Substitutions in a nanobody directed at a bacterial heme oxygenase

The target, a bacterial heme oxygenase (biliverdin-producing), had this sequence: MTEAKKNAQIDREKVSNENTTEPRTGRVDAPLATVRGKDEVTFAQRLRAETAQAHRFAESTNFVKGILKGVMDLESFANMQAGMYLVYEALEAELDRHKDHPLVSRVYFPVLSRKAALEEDLEFLYGEDWQSKVRSTPARQEYVDRIHWLGDNDPDLLVAHSYTRYLGDLSGGQVIAKIARRSLGLEGPDGLRFFDFEKIDSAKAFKDEYRSRLNNLPLSDLRASEIIDEAKQVFALNQRLFEELEGSWIRTLANCLPLGFNRRKRA

The starting nanobody (VHH) had this sequence: EVQLVESGGGLVQPGGSLRLSCVGSGRTSRIDDMGWYRQAPGQEPEFLARINSVGRTYYADSVKGRFTISRDLAKSTVYLQMDYLKPEDTAVYYCNADIIMDPDDAWGQGTQVTVSS

The two are predicted to dock like this:
Amino acid sequence: MTEAKKNAQIDREKVSNENTTEPRTGRVDAPLATVRGKDEVTFAQRLRAETAQAHRFAESTNFVKGILKGVMDLESFANMQAGMYLVYEALEAELDRHKDHPLVSRVYFPVLSRKAALEEDLEFLYGEDWQSKVRSTPARQEYVDRIHWLGDNDPDLLVAHSYTRYLGDLSGGQVIAKIARRSLGLEGPDGLRFFDFEKIDSAKAFKDEYRSRLNNLPLSDLRASEIIDEAKQVFALNQRLFEELEGSWIRTLANCLPLGFNRRKRA
Amino acid sequence: EVQLVESGGGLVQPGGSLRLSCVGSGRTSRIDDMGWYRQAPGQEPEFLARINSVGRTYYADSVKGRFTISRDLAKSTVYLQMDYLKPEDTAVYYCNADIIMDPDDAWGQGTQVTVSS
């Protein structure tokens, strides 16, 4: 049994199935000023606050807006999944490589892994020869290269990539899958396994545990700032990834039948 | 940004009932799951109930059968009906929403519920 499965089962069962009155190892995040007093800011709260602008920039792309409006076509969806595959393949290789590292180990949760789900999705979307259809691009390679560079040179900062990728992915997957299923004509889980964290019952409870682990990392002030700066870079890498995809979905919006959307007019 | 505002708290006698409301505003199309939590003085926050975007509900054992969560998707609102209230239910009650593609979530400012013995 891998460390990943053991960790995932423990976290999920304690949060979703037990509904226990005993405290979890992590705590529920609460509003900044009312629970801990005004002077005490946790690392997770600081990380959220200091990356908020970078996060909003990444979401401002026409591709992300197209996903949320349900106008993405199947080709664009498959291209997105191909890009995600390359990123998660690199990230999960480096997280596995560093599973015993002093910081990475504390946020190492193989239950979060997306590579296998993406392989199933890509096989569904592209067929048996799907690997030949997954191609690197400048933005994809830049992202992959950063992940591997960190694995080789500064694995502490992989924490920023784990936080940014996985906690965002956990959020709203069923809504995105429902939108994609309807707009793409998909049935059941086929093509949509990326959005299903089958071993996590409660995304909120899992995110609370993850943030508790972040708050207990033994970080100097400088190191905390460097992890936050890397998280900003993750959002910038995501933004460039989504910007590469924009051209294809613009044509999709132009061809869309009346769905209640206005066409976007951004350059 | 998503903003959450709770209402409906107050003073109630043991055995009484209250209904809490939480209204989302701002980028409400980004709201996924919504839920209720509480914190009594000197205690850690406690999960109570959660409802997902397709209406499935989840409850803590401590409140099953007494508390009922529901939502109005069109109004971006979640409710907590609390029946058979006990002095142990005295706490600040917080609304929470999971936000699509966001590593974090949104919290309300809280509403006080006091069950006098």

Residues are numbered sequentially along each chain, not by an antibody scheme. All structures and binding effects described here were predicted by computation, and none was measured.

The site was mostly helical. One side presented the target's Arg48, His55 and Glu59, the middle held Tyr163, Leu167, Ser171, Gly172, Val175 and Ile176, and the other side carried the charged Lys204, Lys207, Asp208 and Arg211. The nanobody's CDR3 lay across this surface, with CDR1 reaching the target's Glu59 and Gly172 and the framework meeting a target loop around Pro31.

Design 1. I100V and D105Y changed two CDR3 residues of the starting nanobody. Ile100 had rested against the target's Gly172, Val175 and Ile176, while Asp105 had formed salt bridges with the target's Lys204 and Arg211, close to its Asp208. Predicted affinity decreased sharply, and the starting sequence was kept. The complex could not be modelled reliably, so the new contacts are unknown. Valine shortens a hydrophobic contact and tyrosine puts a bulky neutral ring where a carboxylate paired with positive charges, so either could have been responsible.

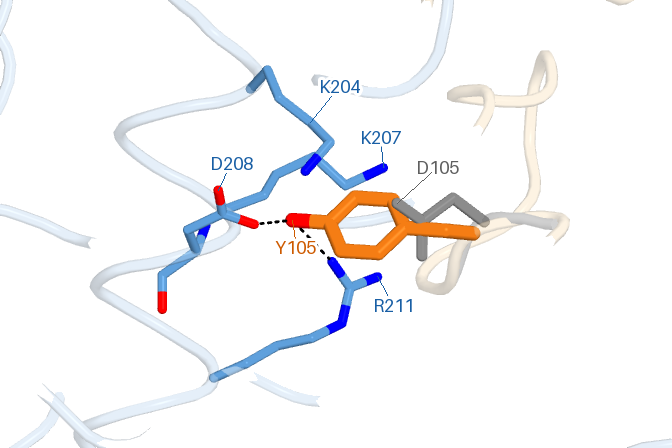
D105Y beside the target's Lys204, Lys207, Asp208 and Arg211, with the old side chain in gray, the new one in orange and target residues in blue. The close-ups each come from a single predicted structure, whose polar contacts are dashed; the text goes by what most predictions agree on, which may be fewer bonds.

Design 2. D33S in CDR1 was paired with D104N in CDR3. Asp33 had no lasting contact with the target, whereas Asp104 had a salt bridge to the target's Arg48 and a backbone hydrogen bond to its Lys207. The pair was predicted to improve binding, and this became the best design so far. In a shifted pose, Ser33 still made no steady contact, and Asn104 stayed against Arg48 while hydrogen bonding to the target's Tyr163. The binder's Tyr37 gained hydrogen bonds to the target's Lys204 and Asp208. The salt bridge to Arg48 thus seemed dispensable, although the gain could have come from either substitution.

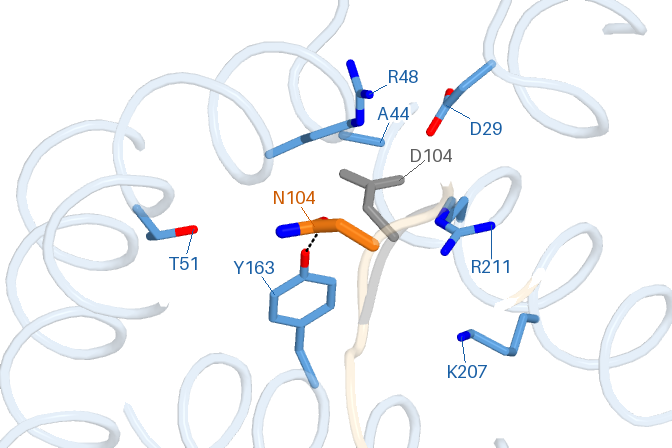
D104N with nearby target residues, including Arg48, Thr51, Tyr163 and Arg211.

Design 3. R56G in CDR2 came with D102F in CDR3. The binder's Arg56 had formed a salt bridge with the target's Asp201. Asp102 had hydrogen bonded to the target's His55 and sat near the like charge of its Glu59. Predicted affinity was essentially unchanged, and design 2 was retained. The pose moved, and Phe102 lay against the target's His55, Ala58, Glu59 and Val64, while Gly56 and other CDR2 residues lost their contacts. A better fit at position 102 may have offset the losses in CDR2.

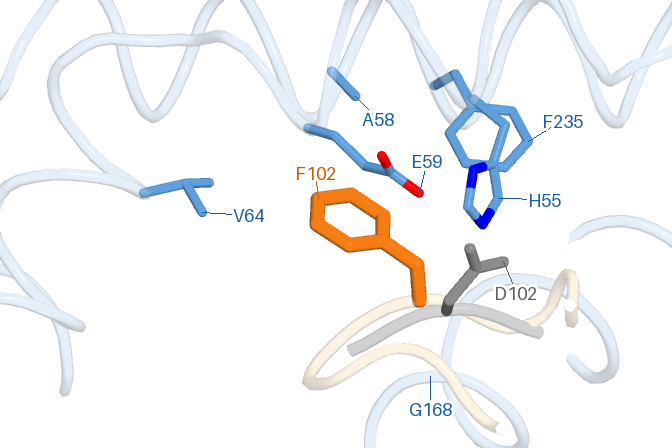
D102F among the target's His55, Ala58, Glu59 and Val64.

Design 4. R30L in CDR1 was combined with N104D, which restored the original aspartate. Arg30 had a salt bridge to the target's Glu59 and touched its Leu68, and Asn104 had contacted the target's Arg48 and Tyr163. This design underperformed design 2 in silico and was dropped. With the pose altered, Leu30 only grazed Leu68, while Asp104 kept the same partners as the asparagine and did not regain its salt bridge. The cost may have been an ion pair lost at 30 with little in return, or an uncompensated charge at 104.

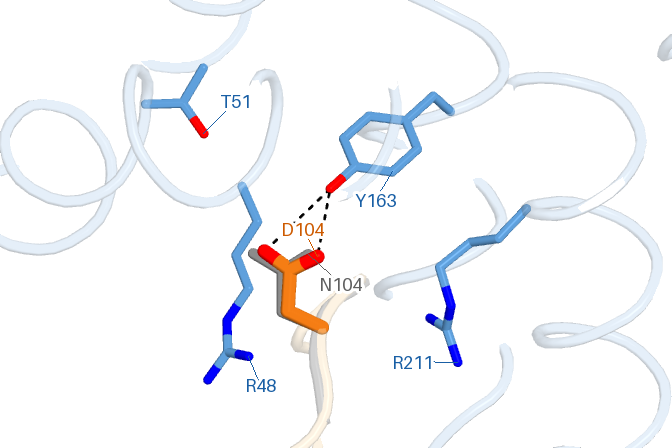
N104D near the target's Arg48, Thr51, Tyr163 and Arg211.

Design 5. S53V in CDR2 and N96R in CDR3 replaced two lightly engaged residues. Ser53 had brushed the target's Gln174 and Val175, and Asn96 had been in marginal contact with its Lys204. The design came out far behind in the prediction, leaving design 2 in place. No trustworthy binding mode emerged. A long, positive arginine beside Lys204 could have caused crowding and repulsion, though an effect of Val53 cannot be excluded.

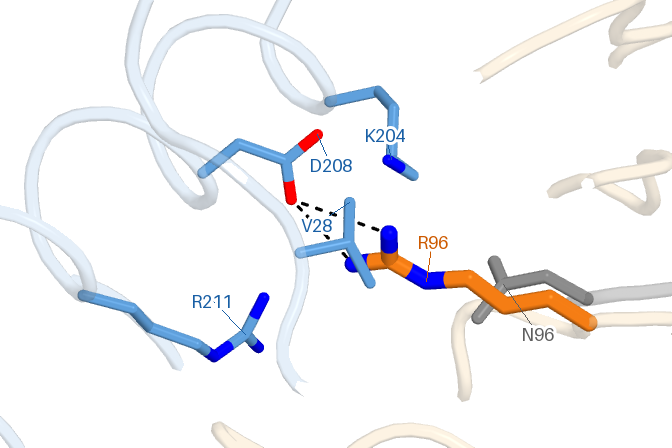
N96R with the target's Val28, Lys204, Asp208 and Arg211.

Design 6. R56S changed the CDR2 arginine that paired with the target's Asp201, and I100L changed the CDR3 isoleucine that lay against the target's Gly172, Val175 and Ile176. Predicted affinity was lower than for design 2, and neither substitution was kept. The binder repositioned, Ser56 found no stable partner, and Leu100 retained only Gly172. Leucine matches isoleucine in size but branches farther from the backbone, which may suit the Val175 and Ile176 patch less well. The lost CDR2 contacts could also have contributed.

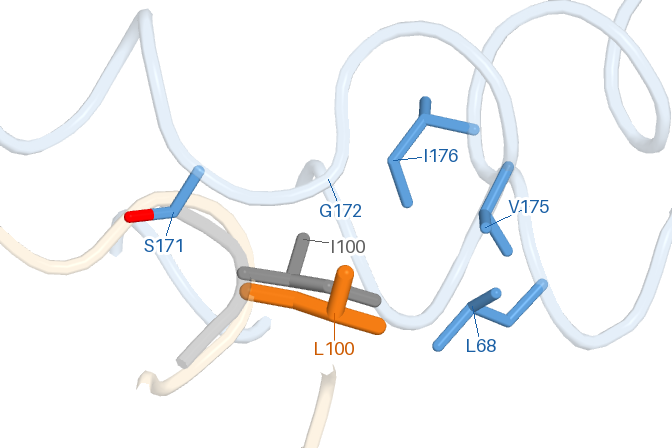
I100L beside the target's Ser171, Gly172, Val175 and Ile176.

Design 7. Y58G in CDR2 was tried with D102S in CDR3. Tyr58 had touched the target's Asp201 and Ser202 and hydrogen bonded to the Asp201 backbone. Asp102 had hydrogen bonded to the target's His55, near its Glu59. The design came out level with design 2 in the prediction and was not adopted. In the adjusted pose Gly58 made no lasting contact, while Ser102 preserved the His55 bond without placing a negative charge near Glu59. Either that relief balanced the loss of the tyrosine, or neither change mattered much.

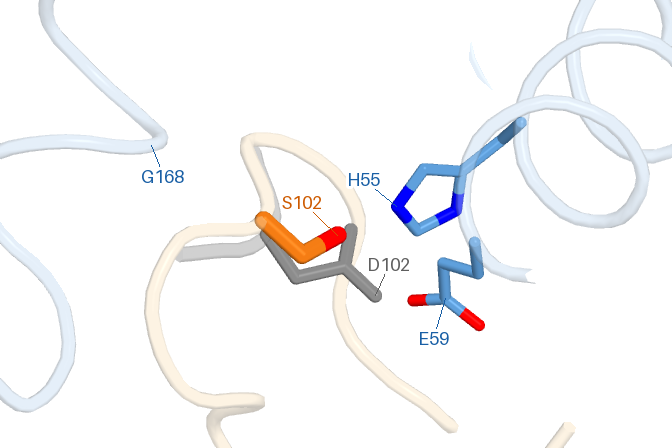
D102S with the target's His55, Glu59 and Gly168.

Design 8. D32N in CDR1 accompanied D102L in CDR3. Asp32 had lain against the target's Gly172 and hydrogen bonded to its backbone, and Asp102 was still bonded to the target's His55 beside Glu59. Predicted affinity increased, making this the best design so far. Asn32 kept the Gly172 contact without the hydrogen bond, and Leu102 settled against the target's His55, Ala58 and Glu59. As the pose shifted, the binder's Glu1 gained a salt bridge to the target's Arg56, and the binder's Arg30 lost its own to Glu59. Leucine plausibly helped by exchanging charge repulsion for nonpolar contact, although Asn32 may have shared the credit.

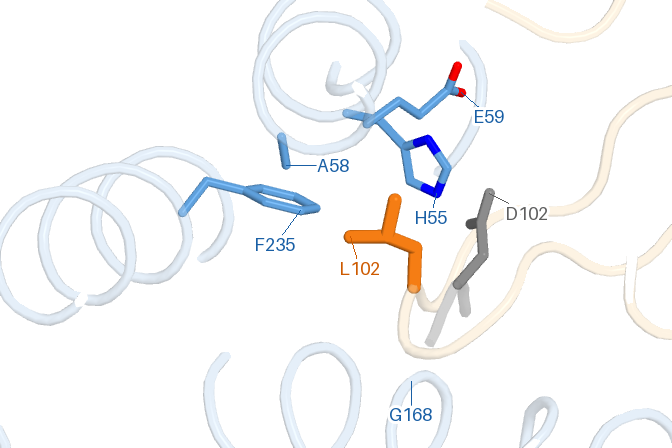
D102L among the target's His55, Ala58, Glu59, Gly168 and Phe235.

Design 9. I100A and P103G both changed CDR3. Ile100 had contacted the target's Val175 and Ile176, and Pro103 had nestled among the target's His55, Tyr163, Thr164, Leu167, Gly168 and Phe235. Together they were predicted to impair binding severely, so design 8 stood. The model gave no dependable placement for the binder. Both substitutions remove nonpolar surface, and glycine also frees a backbone that proline restrains, so the loop probably lost both fit and shape.

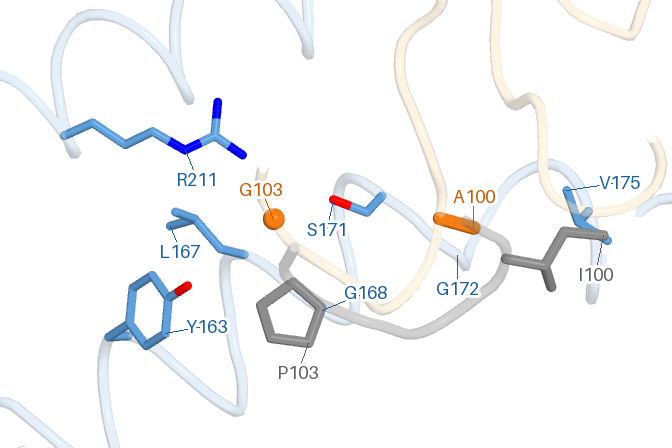
P103G and I100A with target residues including Tyr163, Leu167, Gly172 and Val175.

Design 10. R50Q in CDR2 was combined with P103A in CDR3. Arg50 had rested against the target's Lys204 despite their like charges, and Pro103 had occupied the pocket around the target's Tyr163 and Leu167. The design came out behind design 8 in the prediction and was set aside. Gln50 still touched Lys204. Ala103 kept the target's Tyr163, Thr164 and Leu167 and a backbone hydrogen bond to Arg211, but no longer reached His55, Gly168 or Phe235. Since glutamine removed a repulsion, the underfilled pocket was the likelier cause.

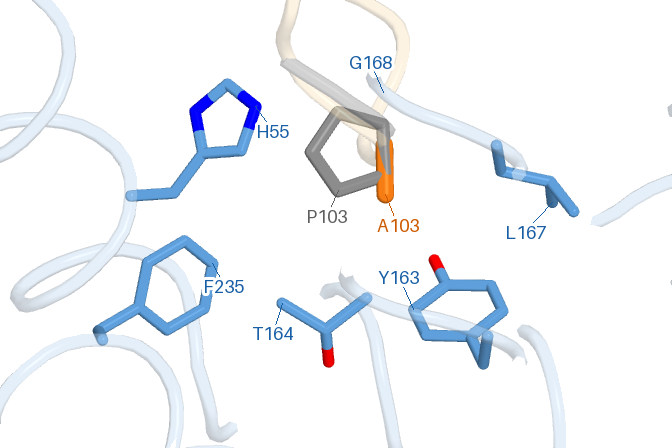
P103A among the target's His55, Tyr163, Thr164, Leu167, Gly168 and Phe235.

Design 11. S29Y in CDR1 came with L102D in CDR3. Ser29 had only skimmed the target's Leu68, and Leu102 had lain against the target's His55, Ala58 and Glu59. Predicted affinity decreased, and design 8 remained the best design so far. Tyr29 made fuller contact with Leu68, while Asp102 recovered the His55 hydrogen bond but lost Ala58 and Glu59. The binder's Glu1 also lost its salt bridge to the target's Arg56. The result fitted a preference for leucine over aspartate at 102, without ruling out a cost from Tyr29.

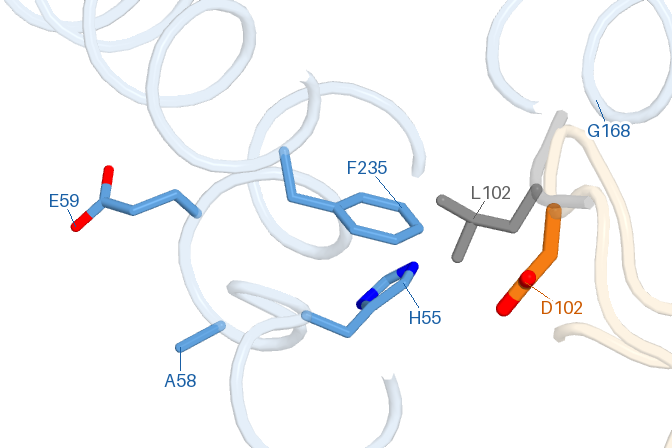
L102D with the target's His55, Ala58, Glu59, Gly168 and Phe235.

Design 12. R30L in CDR1 was paired with R50Y in CDR2. By now Arg30 had a hydrogen bond to the backbone of the target's Glu59 and touched its Val64, while Arg50 still sat against the target's positive Lys204. This design outperformed design 8 in silico by a wide margin and became the best design so far. In a new pose, Leu30 lay against the target's Glu59 and Leu68, and Tyr50 kept the Lys204 contact and hydrogen bonded to the target's Ser202. The binder's Asn96 gained a hydrogen bond to Lys204, and its Asp98 a salt bridge to the target's Lys207. Tyrosine probably relieved repulsion while still covering the lysine. R30L had also appeared in design 4, but there it cost a salt bridge and came with a different partner, so its own contribution remained uncertain.

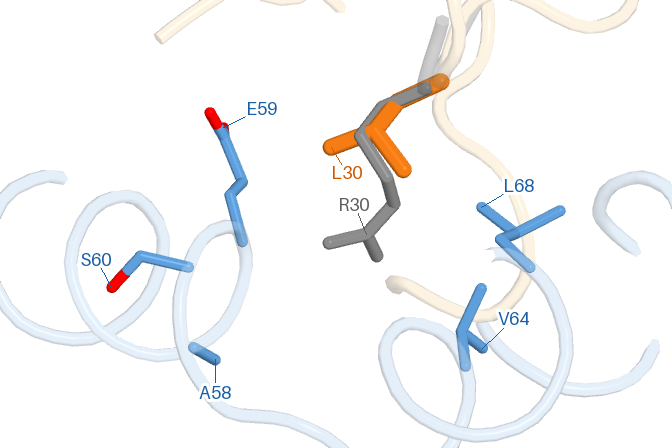
R30L near the target's Glu59, Ser60, Val64 and Leu68.

Design 13. R56N in CDR2 was combined with L102D in CDR3. The binder's Arg56 no longer had a steady target partner, whereas Leu102 had contacted the target's His55, Ala58 and Glu59. Binding was predicted to be impaired, and design 12 was kept. Asn56 also stayed clear of the target, and Asp102 again bonded to His55 while giving up Ala58 and Glu59. The pose changed, and the binder's Glu1 and Leu30 lost contacts with Glu59. With position 56 out of contact, this strengthened the inference that aspartate suits position 102 less well than leucine.

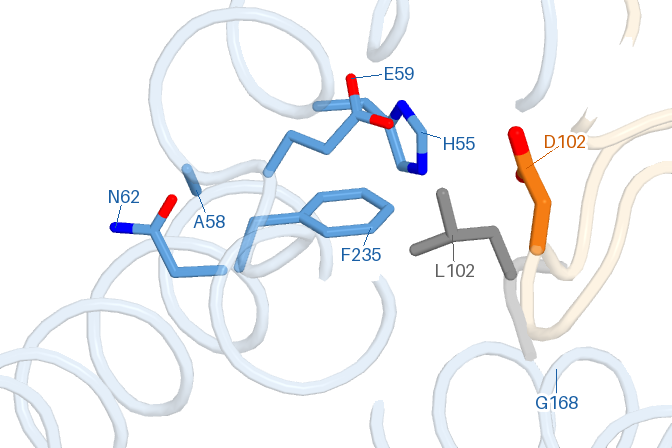
L102D beside the target's His55, Ala58, Glu59 and Asn62.

Design 14. R56K in CDR2 was tried with D105K in CDR3. The binder's Arg56 had no persistent target contact, and Asp105 had salt bridges to the target's Lys204, Lys207 and Arg211. Predicted affinity was far lower, and both substitutions were discarded. No credible arrangement of the complex was found. R56K conserved charge away from the contacts, so the probable cause was turning Asp105 positive amid positive target side chains.

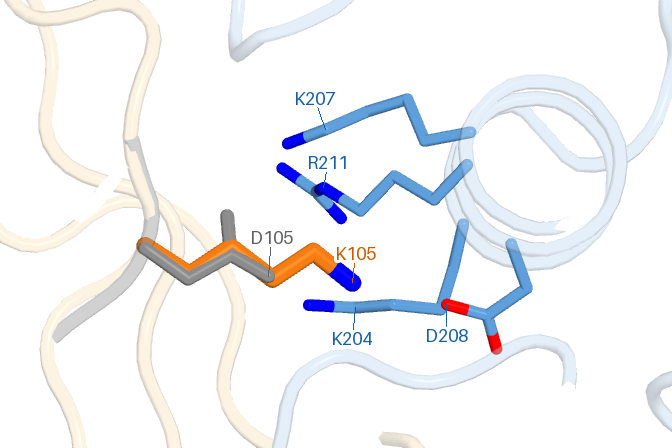
D105K laid onto the earlier design's pose, with the target's Lys204, Lys207, Asp208 and Arg211.

Design 12 was the best overall, carrying R30L, D32N, D33S, R50Y, D102L and D104N. Its predicted affinity was far higher than that of the starting nanobody, and its interface was modelled with confidence.

Its sequence was: EVQLVESGGGLVQPGGSLRLSCVGSGRTSLINSMGWYRQAPGQEPEFLAYINSVGRTYYADSVKGRFTISRDLAKSTVYLQMDYLKPEDTAVYYCNADIIMLPNDAWGQGTQVTVSS

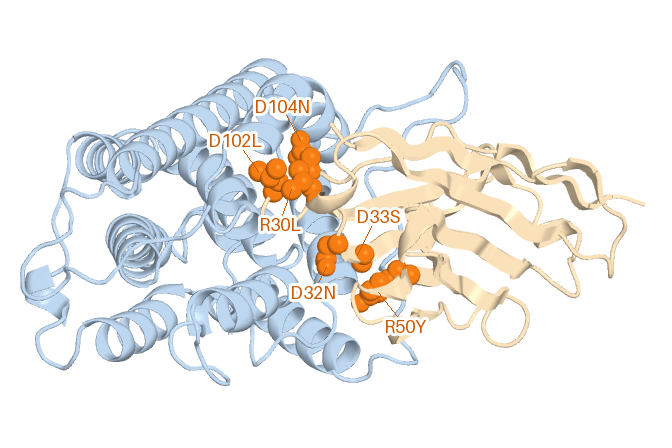
The whole final complex, with the target in pale blue, the binder in pale orange and side chains that differ from the start as orange spheres.

The predictions favored an interface carried by CDR3, though substitutions came in pairs and each preference is an inference. The binder's position 100 suited isoleucine against the target's Val175 and Ile176, and position 103 suited proline in the pocket lined by Tyr163, Leu167 and Phe235. Position 102 did best with leucine beside the target's His55, Ala58 and Glu59, while phenylalanine and serine appeared tolerable. Position 104 favored neutral asparagine, hydrogen bonding to the target's Arg48 backbone, Thr51 and Tyr163. Position 105 called for aspartate facing the target's Lys204, Lys207 and Arg211. Outside CDR3, the binder's Tyr50 against the target's Lys204 and its Leu30 against Leu68 were favored together.

The predictions argued against positive binder side chains near the target's Lys204 cluster, at positions 50, 96 or 105, and against a negative one at 102 near the target's Glu59. They also disfavored replacing the binder's Asp105 with a bulky neutral residue, or shrinking or reshaping its Ile100 and Pro103.